# Mutating a helical minibinder against a DUF4276 family protein

The target was a bacterial protein of the DUF4276 family. Its binding site combined a strand with neighboring helices and loops, presenting both hydrophobic and charged side chains.

Target sequence: MWRRGGVKRRRVIFIGVEGKSDRAFVQFLQRICDAAGLHLHLDVKSATGGDSLQVVDHARRRLIRHPDRRSLKVRLVLLDSDRIEQDRRAGRDALAEASRRRLDVVLMTPNLEGLLVRLHEGRETHRIGAGDAEVQLQRLWPEYDKGSLSADQLVRRFTLADLTRAARHDPQLRELLDALGL

Starting binder, 71 residues: QAGELSAEELQRRLHRYFKDYKRALRKAADAEDDDDEEAQRLAEAEVRENRKKFYAYFELYERSARQQQQQ

The predicted pose of the binder on its target:
Amino acid sequence: MWRRGGVKRRRVIFIGVEGKSDRAFVQFLQRICDAAGLHLHLDVKSATGGDSLQVVDHARRRLIRHPDRRSLKVRLVLLDSDRIEQDRRAGRDALAEASRRRLDVVLMTPNLEGLLVRLHEGRETHRIGAGDAEVQLQRLWPEYDKGSLSADQLVRRFTLADLTRAARHDPQLRELLDALGL
Amino acid sequence: QAGELSAEELQRRLHRYFKDYKRALRKAADAEDDDDEEAQRLAEAEVRENRKKFYAYFELYERSARQQQQQ
């Protein structure tokens, strides 16, 4: 009963992201969800970079054409917190646009690299400025390369326990994990 | 501000104000969709107040991060 007409459809969670490294992070989260026995699919749509409003607009365009758009109950966009105010002052208000499009924004503070630093044991409360996150990550993880980051690398380095430990000190990460059932 | 906020308290407050800001933005969007002028006016005022709080704490967070980095 587990394959054919009785095959249970996975719950789909839509996640808009900025680029390849963010996509790799979401793919890593999919691996964690699978290992936890969760029956869901993280449908990640990656922009090709750009400012925070461009990321939201890309997600909106992909959501409009999504085959499951009517049944999507969880629709997220991951944004770097270090770009939000700069873009708003320049007339590009990603948060307002996401709200109009019913996309829920989760912030990575200051960005993905800062989040990845905090996944390391003993670094959970480490505060990192926007311009320093990649350097700080490379001190802990010398092989880190933003352009080649993969889910396989993340799975080898981090576990669910690391995510849970970091989430005790990062409420945005906690909310992301909660949305996934983790 | 009376004493320095701990890193955890600062992040907790930033998170709370971010949620309030998003909620206000959603109310404003809903009011616009409903063509409800009074609700829109109230929601826009709420947006302005929560934006002010969120970015004030965001600036404190950034300053705290720079200070930690210098140590």

The binder met this surface with two helices, and each round mutated the best design so far, called the baseline. All structures and effects on binding were computed, and none has been tested by experiment.

## Round 1: L10M, H15Y and E62P

Together, L10M, H15Y and E62P underperformed the starting design in silico. On helix 1, Y15 hydrogen-bonded to target E175 in place of Q172, and binder K19 lost its salt bridge to E175. Positions 10 and 62 gave up marginal contacts. Proline may also have strained helix 2, but no mutation was tested alone. The set was discarded.

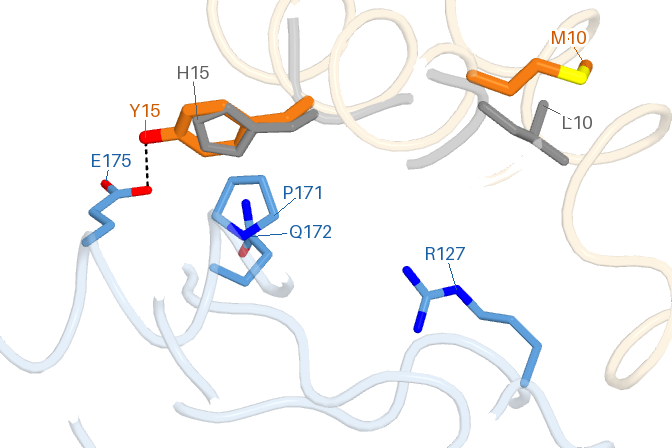
H15Y and L10M near target R127, P171, Q172 and E175, with old side chains gray, new ones orange and target residues blue. Each close-up shows one of several predicted models, with close polar atoms joined by dashes; the text follows the consensus of the predictions, so the two can differ.

## Round 2: L25M

L25M underperformed the baseline by a wide margin and was rejected. Leucine on helix 1 had rested against target L95 and A96, whereas methionine lay against S99 and R102. New contacts formed nearby, but binder H15 and K19 lost their links to target Q172 and E175, suggesting that the longer side chain seated the helix less favorably.

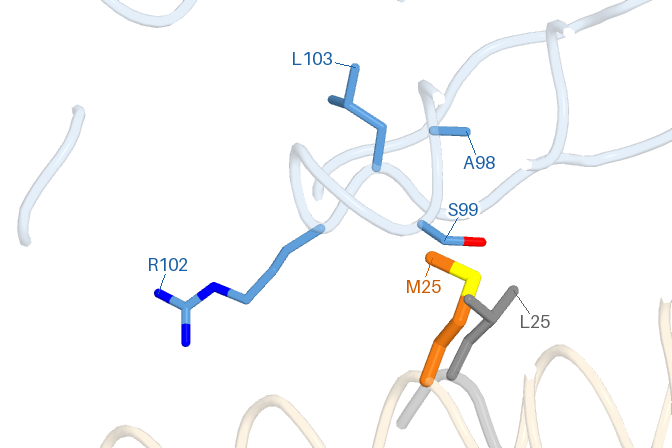
L25M near target S99 and R102, with the old binder superimposed on the new pose.

## Round 3: Q69N

Q69N performed on a par with the baseline and was not kept. Near the end of helix 2, glutamine had hydrogen-bonded to target D132 and Q136, while the shorter asparagine only grazed the surface. Those peripheral bonds apparently contributed little.

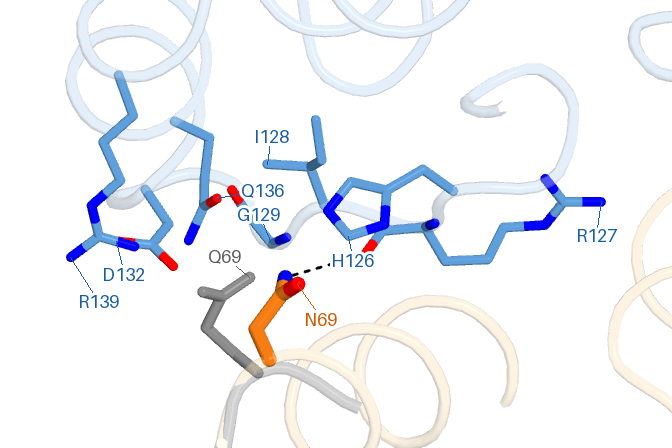
Q69N beside target R127, D132 and Q136.

## Round 4: R12F

With R12F, computed performance was essentially unchanged, so the baseline stood. Arginine on helix 1 had no persistent target partner, and phenylalanine merely brushed target P171, probably burying too little surface to matter.

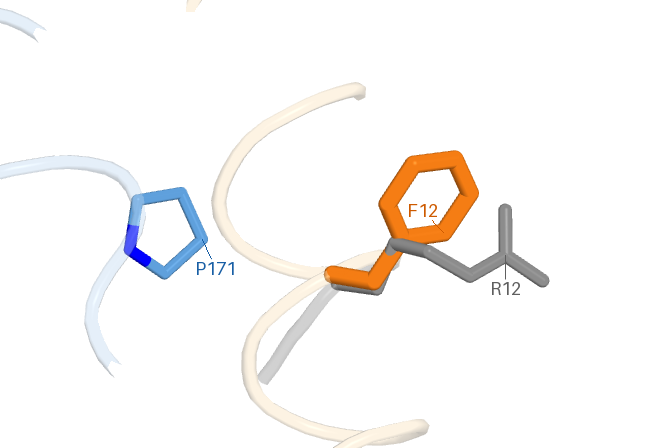
R12F near target P171.

## Round 5: R51Q

R51Q roughly matched the baseline. Glutamine on helix 2 preserved contact with target R88 while removing a positive charge beside it. Relieving that apparent repulsion brought no predicted benefit, and arginine stayed.

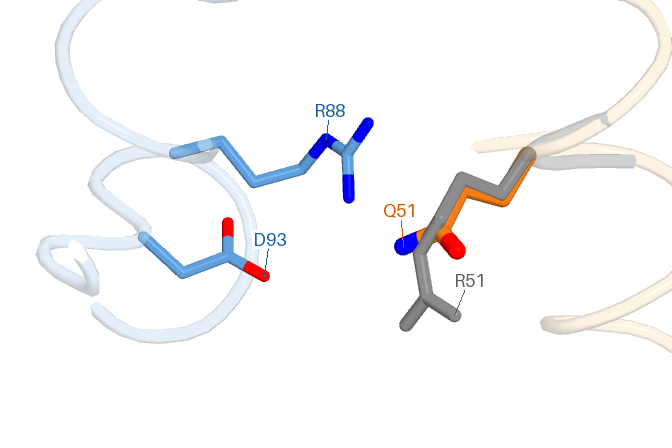
R51Q with target R88 and D93.

## Round 6: Q69D

Q69D neither outperformed nor underperformed the baseline and was set aside. Aspartate retained a hydrogen bond to target Q136 but placed a negative charge near D132. As in round 3, this position seemed tolerant.

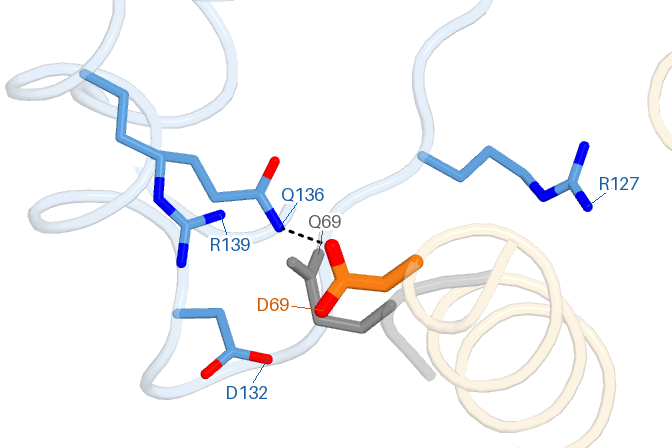
Q69D beside target D132 and Q136.

## Round 7: F18N, K22Y and R26K

The combination of F18N, K22Y and R26K severely underperformed in silico and was dropped. On helix 1, F18 had nestled among target L95, V105, L107 and Q172. Binder K22 had formed a salt bridge with target D104 and a hydrogen bond to the V105 backbone, while binder R26 sat near target R102, a like charge. The mutant could not be placed reliably, so loss of the hydrophobic and charged anchors was only a plausible explanation.

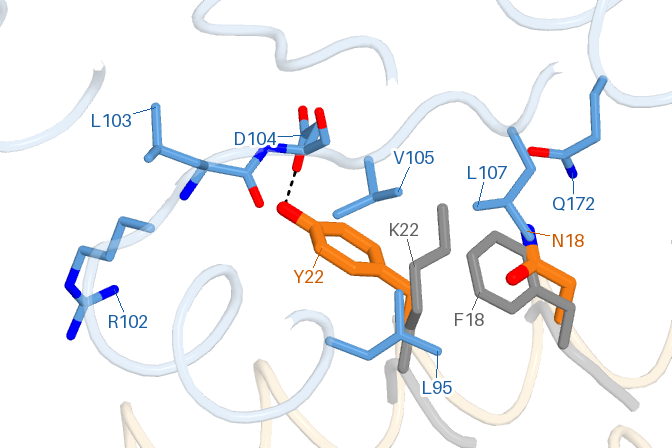
K22Y and F18N with target L95, D104, V105, L107 and Q172.

## Round 8: Y55F

Y55F came out level with the baseline, and tyrosine was retained. Either ring on helix 2 lay against target I84, E85 and R88, so the hydroxyl appeared dispensable in this pose.

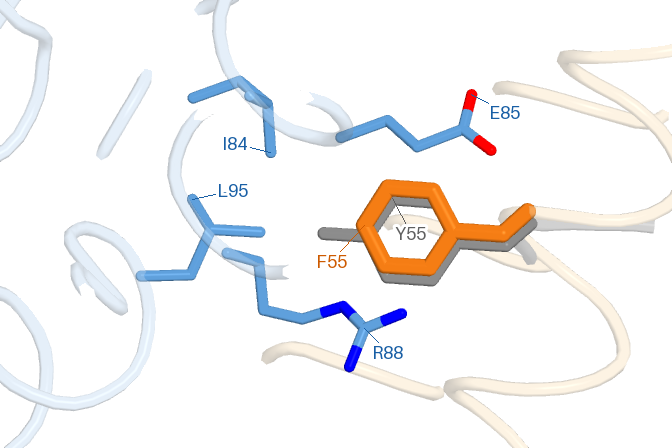
Y55F against target I84, E85 and R88.

## Round 9: L25S, Y61R and Q68D

L25S, Y61R and Q68D jointly outperformed the baseline in silico, and all were carried forward. Where leucine had contacted target L95 and A96, the small, polar serine hydrogen-bonded to S99. On helix 2, R61 kept only a trace of tyrosine's contact with target T109, and positions 61 and 68 both released target R127.

The binder shifted: its Y21 gained a hydrogen bond to the target L95 backbone and its A29 reached target R102, while its H15 and K19 lost links to target Q172 and E175. The new seating may explain the gain, although round 2 showed similar exchanges and fared badly. No single mutation could be credited.

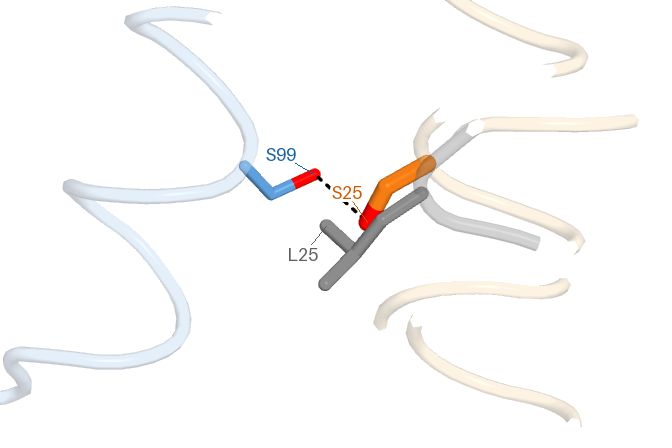
L25S beside target S99, with the old binder superimposed on the new pose.

## Round 10: F18V, F54L and R61F

Combining F18V, F54L and R61F gave a design that greatly underperformed the new baseline and was discarded. V18 kept contact with target Q172 but lost L95, V105 and L107, and L54 on helix 2 also lost target L107. The pose shifted, and F61 settled against target T109 and P110. The smaller side chains probably left the hydrophobic patch poorly covered.

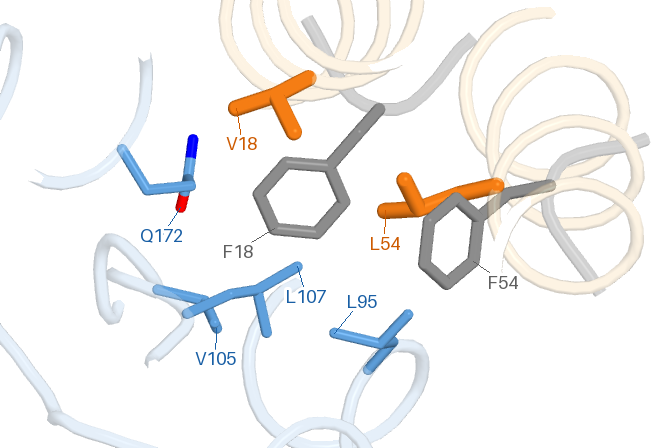
F18V and F54L with target L95, V105, L107 and Q172.

## Round 11: R51Y

R51Y underperformed heavily in silico, so arginine remained. In the pose adopted in round 9, R51 formed a salt bridge with target D93 and lay along L95 and A96. Tyrosine hydrogen-bonded to D93 but lost the charge pairing and the other contacts, and binder E32 lost its salt bridge to target R102. The neutral result of R51Q had come before the D93 bridge existed, suggesting that arginine's value depended on the pose.

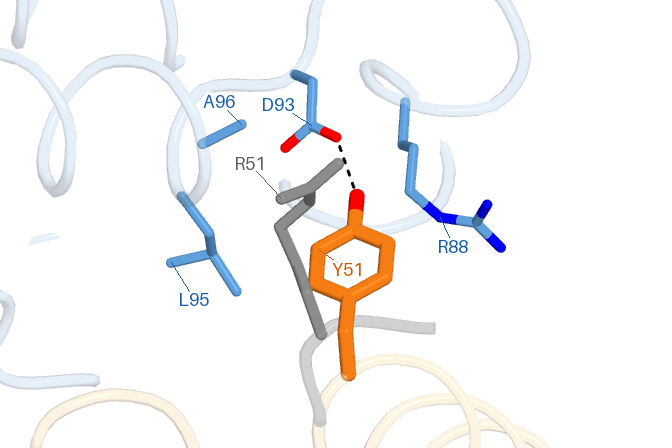
R51Y near target D93, L95 and A96.

## Round 12: F18L, A29T and Y55F

The variant carrying F18L, A29T and Y55F underperformed by a large margin and was rejected. In the baseline, F18 covered the hydrophobic patch, A29 touched target R102, and the Y55 hydroxyl now hydrogen-bonded to target D93. Losing that hydroxyl or the ring at position 18 could have hurt, but no dependable binding geometry emerged to explain the result.

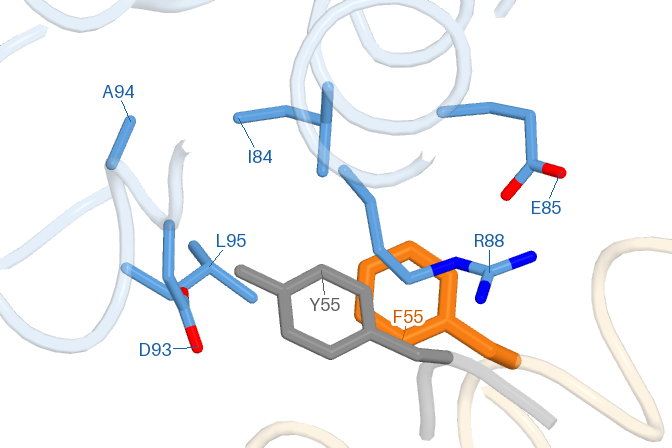
Y55F with target I84, R88, D93 and L95.

## Round 13: A29W

A29W outperformed the baseline in silico and was adopted. Alanine on helix 1 had reached only target R102. Tryptophan spread across S99, R102, L103 and D104 and hydrogen-bonded to the S99 backbone. Binder R26 also gained a salt bridge to target E175, although binder S25 fitted less closely against target S99. The indole probably suited this spot by combining a broad surface with a hydrogen-bond donor.

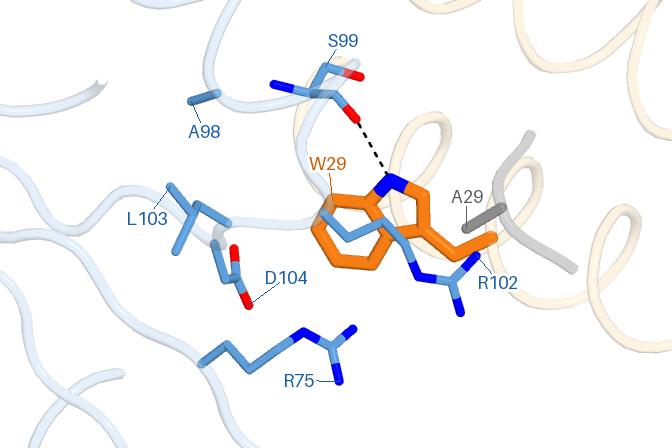
A29W with target S99, R102, L103 and D104.

## Round 14: L14F, S25L and D33E

Introduced together, L14F, S25L and D33E underperformed the W29 baseline and were not kept. All lay on helix 1. Leucine at 25 touched target S99 but could not supply serine's hydrogen bond, and E33 lost the salt bridge that D33 had made with target R102. Position 14, previously out of contact, only skimmed target L107. The lost polar interactions were the likeliest cause.

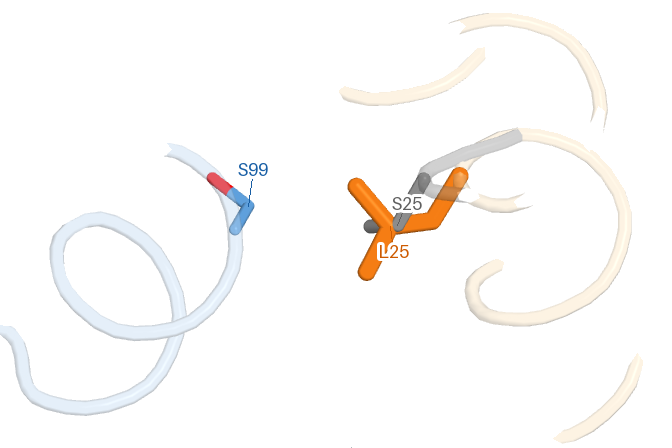
S25L beside target S99.

## Round 15: F18Q

F18Q sharply underperformed in silico and was rejected. Glutamine hydrogen-bonded to target Q172 but abandoned L95, V105 and L107. Salt bridges from binder K22 to target D104 and from binder R26 to target E175 also disappeared. This single mutation supported what rounds 7, 10 and 12 had suggested: the aromatic ring likely anchored helix 1.

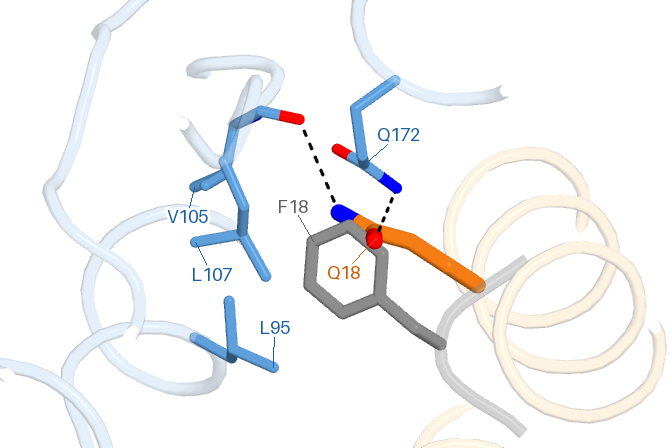
F18Q with target L95, V105, L107 and Q172.

## The resulting design and what the target favored

The best design came from round 13 and carried L25S, A29W, Y61R and Q68D. It far outperformed the start in silico, with a confidently predicted interface.

Final sequence: QAGELSAEELQRRLHRYFKDYKRASRKAWDAEDDDDEEAQRLAEAEVRENRKKFYAYFELRERSARQDQQQ

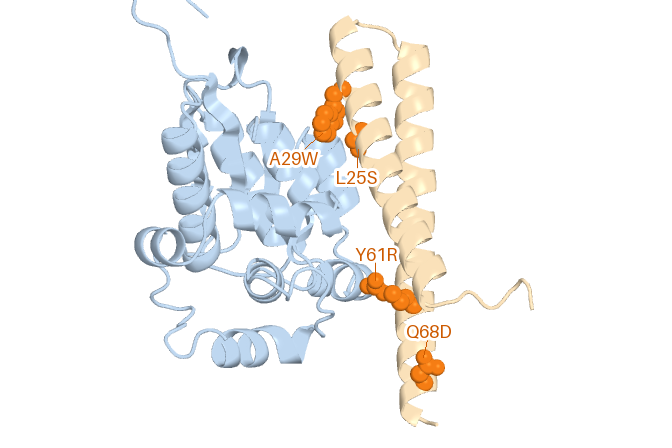
The final complex, with the target pale blue, the binder pale orange and side chains differing from the start as orange spheres.

The predictions favored phenylalanine at binder position 18 over target L95, V105 and L107, with binder Y21, F54 and Y55 also gathered around L95. They favored tryptophan at 29 against target S99 and R102 to D104 and, in the final pose, arginine at 51 opposite target D93. Serine at 25, bonded to target S99, had support only from combined mutations. Complementary charges bordered this core, with binder K22 and R26 facing target D104 and E175, and binder E32 and D33 facing target R102.

The predictions argued against smaller or polar side chains at binder position 18, methionine at 25 in the starting pose and tyrosine at 51 in the final one. The mutations tried at peripheral positions 12 and 69 offered no computed gain.